# Shaping a nanobody against an acyl carrier protein

Our target is an acyl carrier protein from Streptomyces: MSTRDRETRVSEKAIVESVAEIVEEVTGIPAGQVTPEKHLIEDLDIDSLALIEVAVAVGEKFKVELSDDELKELHTVGDVVERVRKATITA

We start from this nanobody, numbered sequentially along the chain: QLQLVESGGGLVQAGGSMRLSCAASGSRSINTMGWHRQAPGKQRELVAAIYRSFTLYDDSVKGRFTISRDNTKNTVYLQMNSLKVEDTAVYYCARREKRGNGSYQYWGQGTQVTVSS

Predicted starting complex, target first:
């Protein structure tokens, strides 16, 4: 594992933790269950309206604007984390 | 207890318009609200949702359907224009409400929309 991979994983971990806290606040699902590989609907049972609330809250916390079309492409927690990472790392 | 009362469904000819209403009682807060539909033999699917200023529409209804709300009447609307036979379904109002430490999605009873050719 390279130094870059380790740094990326640590940054990803921080984003994952923040996203997991938002999911818990919106849905009541314990943050410890919210991991990158989990599917938002199939694994976490997040309903379609709750997903909108999560997306808006994530956008507010990280200053990321999520479009209607982008929301439809979010299938896993990792998809949400990646969208945040890309928005915060752009040059 | 939060209750959702839907109205406005019925029979309409293709190309026509219809407005669905969903009035909420037992709550004074407005969270995410939306409309879902279920056609025979199909799963219930999200049609439109509104949260604050954010709106989301299923691709099959974009440009034809408009979701809106009136906070003074605690009511959400679905304006359906240019209706197609494929829009025939039971339409369900849904609303998320924070209760205690949890958040719950509540459903209305459903209203039938039938679009004839």

Every verdict on binding comes from rating a predicted interface, so structures and outcomes alike are computed, not measured.

## Design 1

We begin with p.Tyr57Arg and p.Arg96Trp. The binder's Tyr57 makes a backbone hydrogen bond to target Lys72. Arg96, in CDR3, forms salt bridges with target Asp47 and Glu53, bonds to the Val26 backbone and rests against Leu49 and Ala50.

The pair is predicted to destabilize the complex, and no reliable pose emerges. A rigid indole may fit badly where a flexible arginine lay, but either substitution could be responsible. The starting sequence remains our working design.

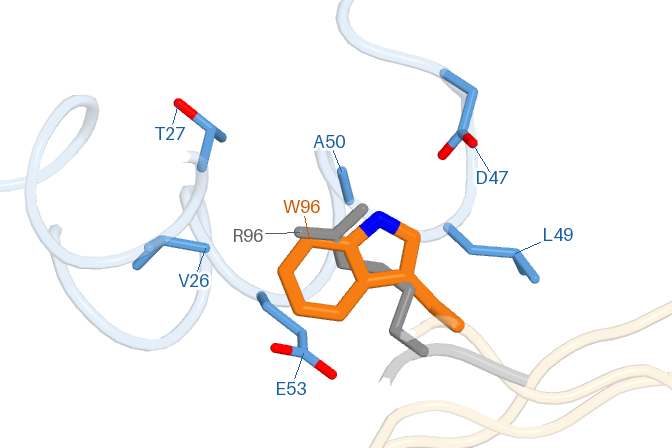
Here is p.Arg96Trp, old side chain gray and new one orange, with target residues including Asp47 and Glu53 in blue. Throughout, dashed lines are the polar contacts of just the one model drawn; the discussion ignores those that don't recur across predictions.

## Design 2

Next comes p.Tyr51Thr, in CDR2, where the tyrosine lies against the target's helical residues Glu53 and Val56.

This is a poorer predicted binder. Threonine only grazes target Ile52 and Val56, while the binder's Phe54 loses some packing and Tyr57 its backbone bond. The ring probably supplies reach that helps seat the whole loop.

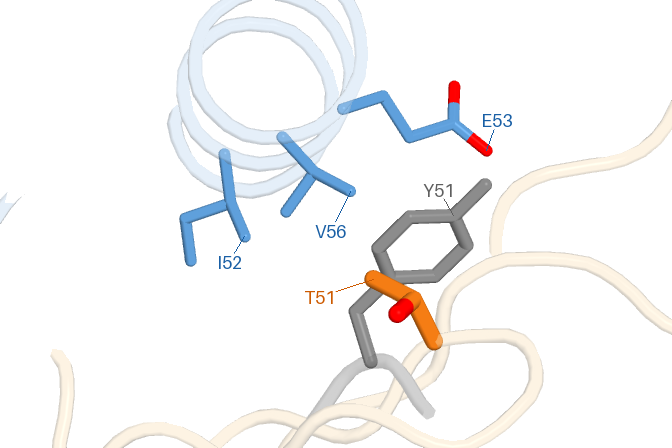
We see p.Tyr51Thr beside target Ile52, Glu53 and Val56.

## Design 3

Now take p.Thr32Asp with p.Arg95Lys. Thr32, in CDR1, touches target Leu49 and hydrogen-bonds to Glu53; the binder's Arg95 merely brushes that leucine.

The result is a far poorer predicted binder that cannot be placed with confidence. A carboxylate beside Glu53 would plausibly be repelled, though we cannot separate that from the lysine's effect.

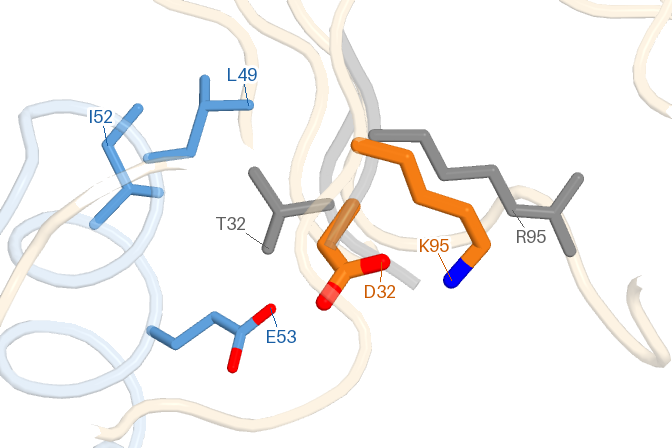
Overlaid on the earlier pose, p.Thr32Asp and p.Arg95Lys appear with target Leu49, Ile52 and Glu53.

## Design 4

Here we combine p.Thr32Trp and p.Leu56His. The threonine sits against target Leu49 and Glu53, and the leucine nestles among target Ile52, Asp68, Leu71 and Lys72.

Together they are predicted to destabilize the complex. Without a dependable pose, we can only suspect that tryptophan crowds its site, or that histidine is too polar to replace leucine.

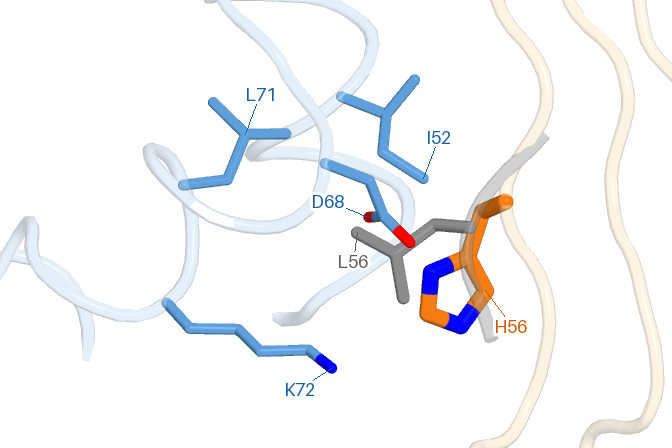
Target Ile52, Asp68, Leu71 and Lys72 surround p.Leu56His.

## Design 5

Consider p.Ala49Thr and p.Tyr51Phe. The binder's Ala49 scarcely reaches target Leu49 and Ile52, while its Tyr51 leans on target Glu53 and Val56.

We get a much poorer predicted binder, with no trustworthy pose. The tyrosine hydroxyl may matter, or a branched threonine may disturb its neighbours, but the old contacts do not explain so large a loss.

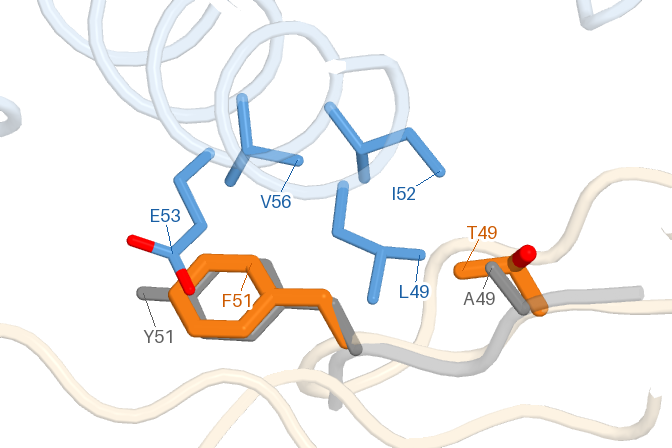
This view shows p.Tyr51Phe and p.Ala49Thr with target Leu49, Ile52, Glu53 and Val56.

## Design 6

Three CDR2 substitutions arrive together: p.Phe54Ile, p.Leu56Thr and p.Tyr57Phe. Phe54 covers target Ile52, Val56, Ser67, Asp68 and Leu71. The binder's Leu56 shares much of that patch, and its Tyr57 makes the backbone bond to target Lys72.

The trio makes a poorer predicted binder whose placement is uncertain. Shrinking two hydrophobic side chains probably leaves this patch less well covered.

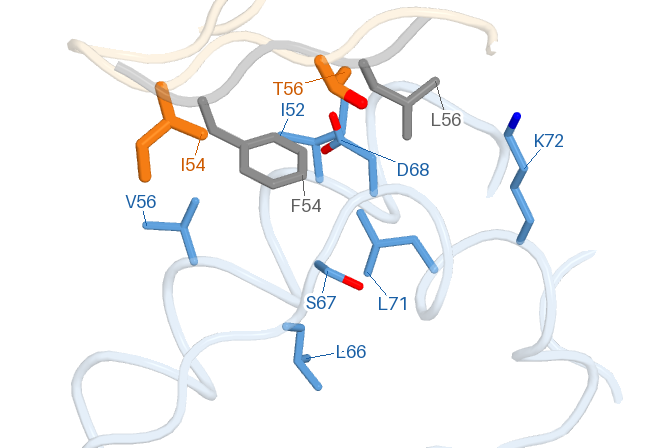
Both p.Phe54Ile and p.Leu56Thr are drawn near target Ile52, Val56, Asp68 and Leu71.

## Design 7

What about p.Phe54Leu with p.Arg96Tyr? The phenylalanine spans the patch around target Ile52 and Leu71, and the arginine pairs with target Asp47 and Glu53.

These are predicted to destabilize the complex severely, leaving no credible pose to inspect. Leucine may cover too little surface, or tyrosine may be too bulky for its site.

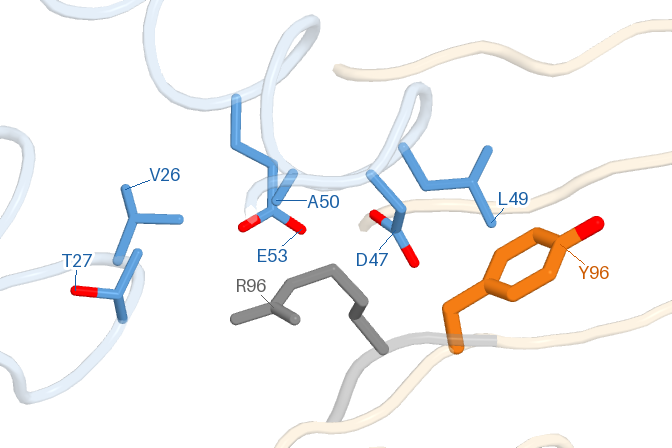
Here p.Arg96Tyr appears among target Val26, Asp47, Leu49 and Glu53.

## Design 8

We turn to p.Asn31Lys and p.Ala49Tyr. Asn31 has no lasting contact with the target, and the alanine only skims target Leu49 and Ile52.

Predicted binding is about the same, although the nanobody sits differently. Lys31 meets target Glu25, while Tyr49 lies against target Leu49 and hydrogen-bonds to Glu53. These gains may simply offset what the shift gives up. We stay with the starting sequence.

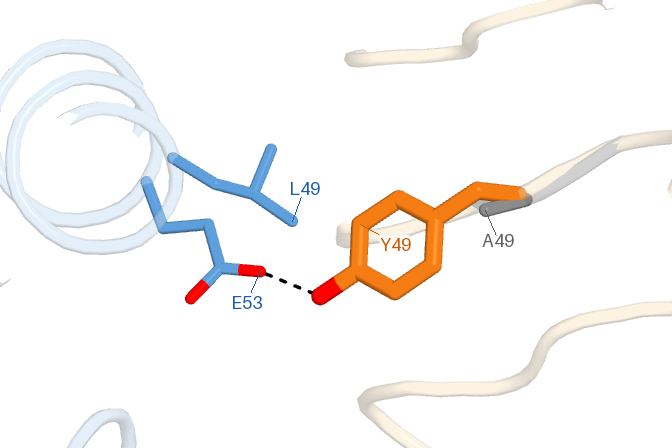
With the old binder laid onto the variant's pose, p.Ala49Tyr is shown by target Leu49 and Glu53.

## Design 9

Now we have p.Leu56Phe alone. Recall that this leucine touches target Ile52, Asp68, Leu71 and Lys72.

The variant is a better predicted binder and becomes the working design. Phe56 keeps the same partners. Elsewhere, binder Thr32 reaches target Ile52 and binder Tyr57 adds a backbone bond to target Asp68, although binder Ser103 loses its bond to target Val26. The broader ring probably fills the space between the target's helices more completely.

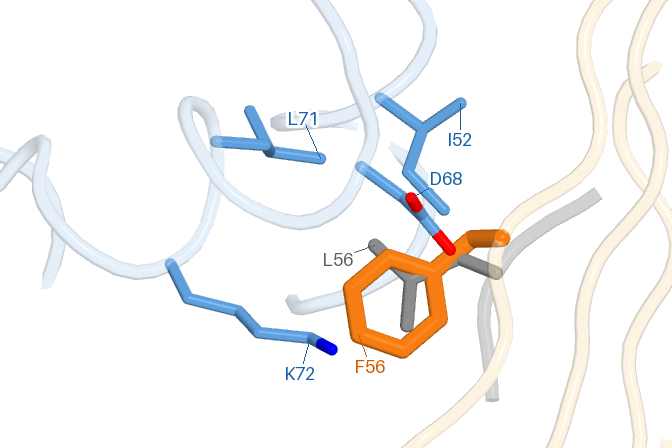
We see p.Leu56Phe amid target Ile52, Asp68, Leu71 and Lys72.

## Design 10

On that background come p.Thr32Asn, p.Arg52Val and p.Arg96Phe. The threonine hydrogen-bonds to target Glu53. The binder's Arg52 forms a salt bridge with target Glu60, as Arg96 does with target Asp47 and Glu53.

A far poorer predicted binder results, without a settled pose. Replacing two positive residues with hydrophobic ones on an acidic surface is a plausible cause, but no substitution is isolated.

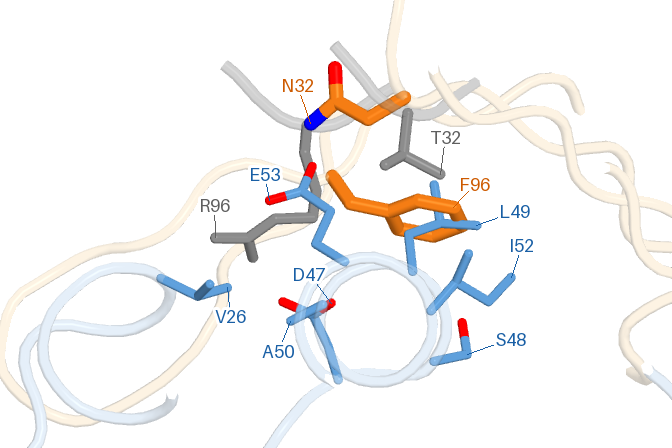
Placed on the earlier pose, p.Arg96Phe and p.Thr32Asn are shown with target Asp47, Leu49 and Glu53.

## Design 11

With p.Phe56Trp, we revisit the ring that lies among target Ile52, Asp68, Leu71 and Lys72.

The substitution is predicted to destabilize the complex. Tryptophan keeps those partners and even bonds to the Asp68 backbone, but binder Phe54 loses touch with target Ser67 and Asp68. The larger ring seems to displace its neighbour. Notice that an extra hydrogen bond need not pay for disturbed packing.

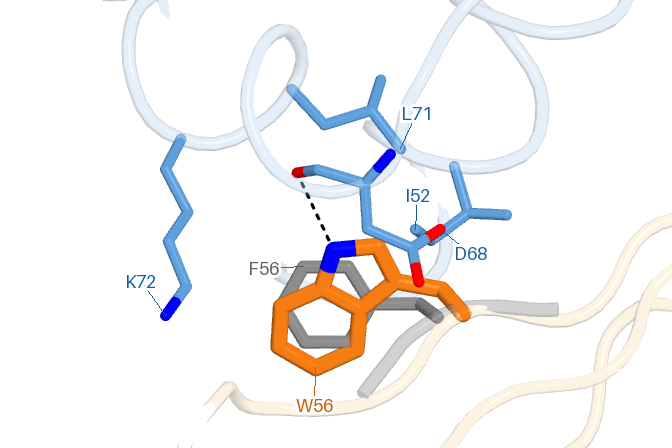
Target Ile52, Asp68, Leu71 and Lys72 frame p.Phe56Trp.

## Design 12

Here p.Tyr57Arg appears by itself. In the working design, Tyr57 makes backbone hydrogen bonds to target Asp68 and Lys72.

Arginine gives a poorer predicted binder. Only the Asp68 bond survives; binder Phe56 also parts from target Lys72, and binder Thr32 from target Ile52. Even where the backbone does the bonding, the side chain may help hold it in position.

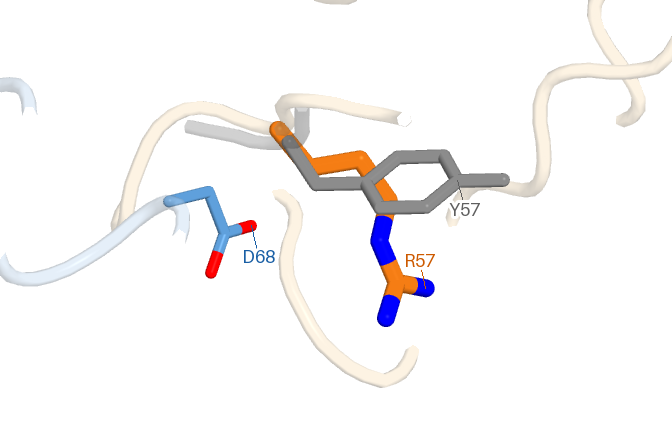
This close-up shows p.Tyr57Arg with target Asp68.

## Design 13

Take p.Thr32Ile, p.Tyr57Asn and p.Arg96His together. On the target, the threonine bonds to Glu53, the tyrosine to Asp68 and Lys72, and the arginine to Val26, Asp47 and Glu53.

The combination is predicted to destabilize the complex. Ile32 retains its packing without the hydrogen bonds, Asn57 loses the Lys72 bond, and binder Phe56 leaves target Leu71. His96 touches target Val26 and Ala50 and bonds to Glu53, while binder Lys98 and Ser103 gain contacts. Losses in CDR1 and CDR2 may outweigh those gains in CDR3.

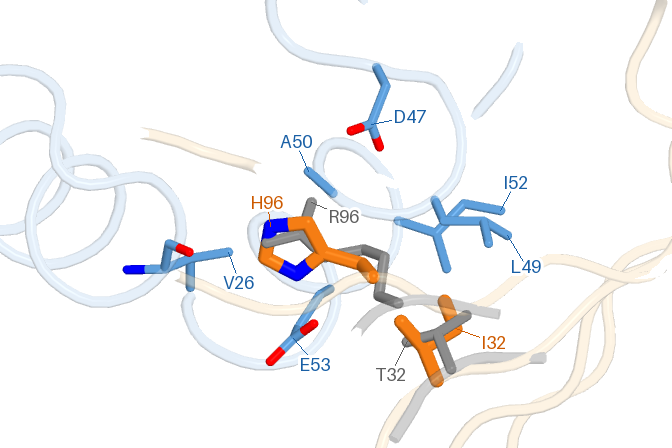
Here are p.Arg96His and p.Thr32Ile near target Val26, Leu49, Ala50 and Glu53.

## Design 14

Back in CDR2, we have p.Phe54Tyr, p.Phe56His and p.Tyr57Asp. Both phenylalanines contact target Ile52, Asp68 and Leu71, and the tyrosine bonds to target Asp68 and Lys72.

This is a much poorer predicted binder. Tyr54 now touches target Val56 and bonds to Glu60, His56 retains only target Ile52, and Asp57 holds no steady contact. The binder's Asp59 and Lys62 also lose salt bridges. Added polarity probably draws the loop off its hydrophobic patch.

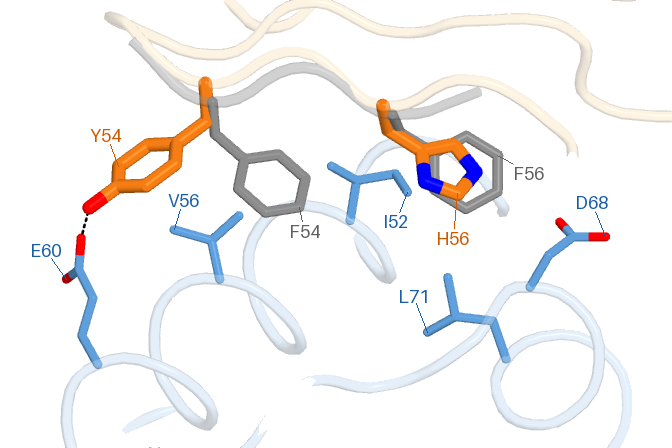
With the old binder overlaid on the variant's pose, p.Phe54Tyr and p.Phe56His appear beside target Ile52, Val56, Glu60 and Leu71.

## Design 15

Next are p.Gly34Tyr and p.Arg96Asn. The glycine hardly meets target Leu49, whereas the arginine stretches across target Val26, Asp47, Leu49, Ala50 and Glu53.

The prediction is a strongly destabilized complex with no reliable arrangement. There may be no room for tyrosine beside Leu49, and asparagine may fill too little of the arginine's site.

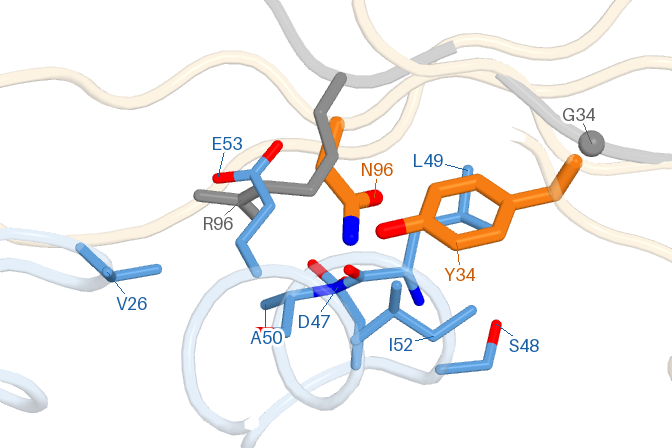
On the earlier pose, p.Arg96Asn and p.Gly34Tyr are drawn with target Val26, Asp47, Leu49 and Glu53.

## Design 16

Now consider p.Ala49Phe and p.Gln105His. The alanine lightly brushes target Leu49 and Ile52. Gln105, in CDR3, rests on target Asp47 and Leu49 and bonds to the latter's backbone.

We obtain a far poorer predicted binder in a different pose. Phe49 reaches target Leu49, but His105 has no persistent partner. Losing the glutamine's grip could be either a cause or a consequence of that move.

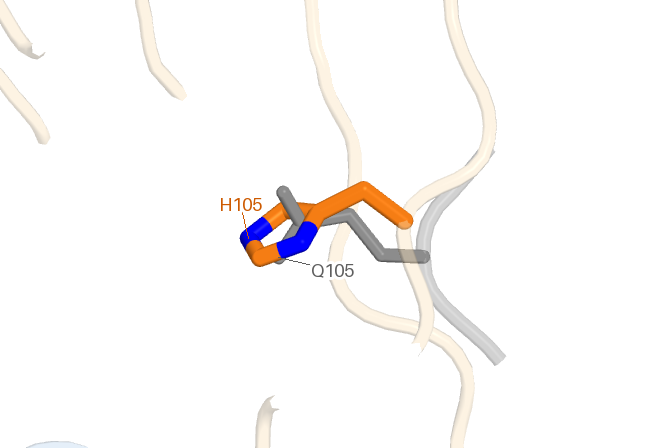
The old binder is laid onto the variant's pose to show p.Gln105His, with no target residue near enough to draw.

## Design 17

This design pairs p.Thr32Ala with p.Ser53Thr. Thr32 touches target Leu49, Ile52 and Glu53, bonding to Glu53 through both side chain and backbone. The binder's Ser53 has no steady target contact.

The pair is predicted to stabilize the complex, and both substitutions join Phe56 in the working design. Ala32 keeps the backbone bond and packing with Glu53, while Thr53 finds no regular partner. The contacts do not explain the gain; a closer fit or a steadier loop is possible.

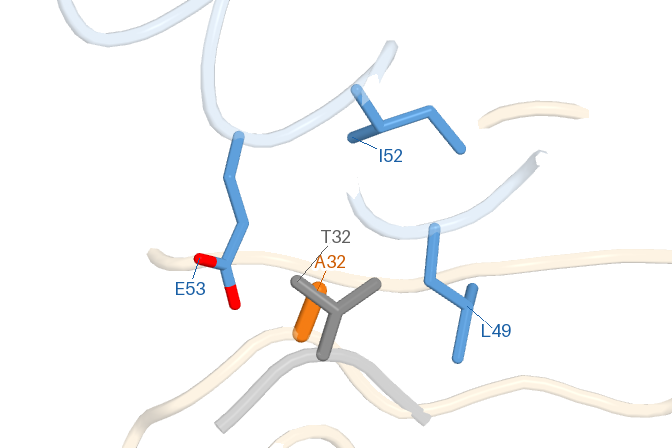
We see p.Thr32Ala next to target Leu49, Ile52 and Glu53.

## Design 18

In CDR3 come p.Arg96His, p.Asn101Gly and p.Gly102Lys. Arg96 still holds its salt bridges to target Asp47 and Glu53. The other two residues only skim the target between Val26 and Gly28.

Together they make a better predicted binder, and we carry all three forward. His96 gives up the salt bridges but fits against target Val26, Leu49, Ala50 and Glu53, hydrogen-bonding to the last. Gly101 and Lys102 remain peripheral, while binder Lys98 gains bonds to the backbone of target Glu24 and Glu25.

A compact histidine may let the loop settle closer, since Lys98 also gains contact in design 13. Still, we cannot credit any one substitution.

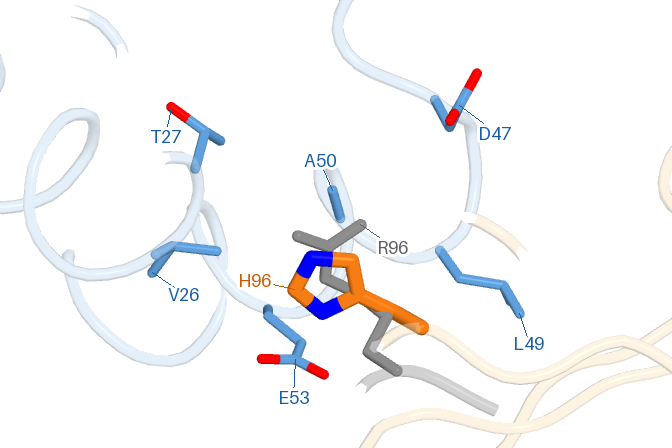
Target Val26, Asp47, Leu49, Ala50 and Glu53 surround p.Arg96His.

## Design 19

We come to p.Arg52Pro, replacing the binder's arginine that pairs with target Glu60.

The predicted stability of the complex is essentially unchanged. Proline loses the salt bridge and just grazes target Val56. That bridge may contribute little, or proline's rigidity may compensate. The working design keeps arginine.

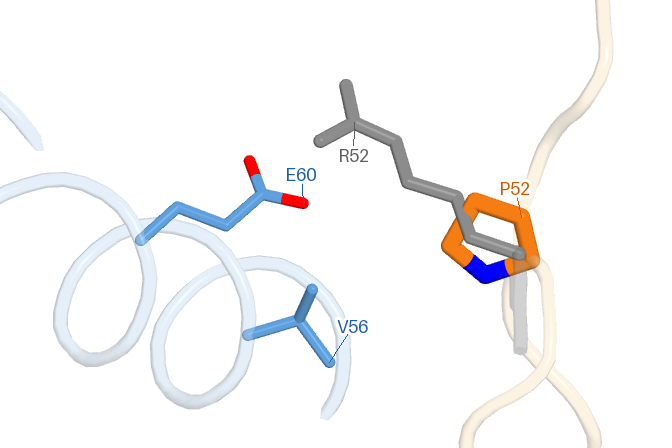
Here p.Arg52Pro is shown with target Val56 and Glu60.

## What this target wants

Design 18 is the best overall, and a far better predicted binder than the start. It carries p.Thr32Ala, p.Ser53Thr, p.Leu56Phe, p.Arg96His, p.Asn101Gly and p.Gly102Lys.

Its sequence is: QLQLVESGGGLVQAGGSMRLSCAASGSRSINAMGWHRQAPGKQRELVAAIYRTFTFYDDSVKGRFTISRDNTKNTVYLQMNSLKVEDTAVYYCARHEKRGGKSYQYWGQGTQVTVSS

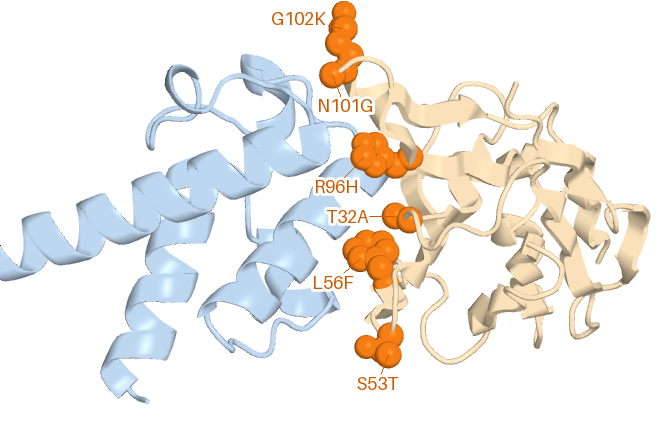
The whole complex shows the target in pale blue and the binder in pale orange, with side chains that differ from the start as orange spheres.

The predictions favor nonpolar rings at binder positions 54 and 56, covering target Ile52 and Leu71. Phenylalanine at 56 is our only gain traced to a single substitution. They also favor keeping tyrosine at binder positions 51 and 57. Alongside, framework residues Asp59 and Lys62 complement the charges of target Lys72, Asp68 and Asp69.

Around target Leu49 and Glu53, the favored design has a small alanine at binder position 32 and a compact, hydrogen-bonding histidine at 96, though each arrives with other substitutions. Polar binder residues complete the interface: His36 and Gln105 bond to target Ser48, and Lys98 and Ser103 hold the target backbone at Glu24, Glu25 and Thr27. Despite the acidic surface, the arginine salt bridges appear replaceable.

What should we avoid in the binder? Taken singly, threonine at 51, tryptophan at 56 and arginine at 57 each weaken predicted binding. More tentatively, because the evidence comes from combinations, the predictions disfavor polar residues at 54 and 56, acidic or bulky ones at 32, and rings larger than histidine at 96.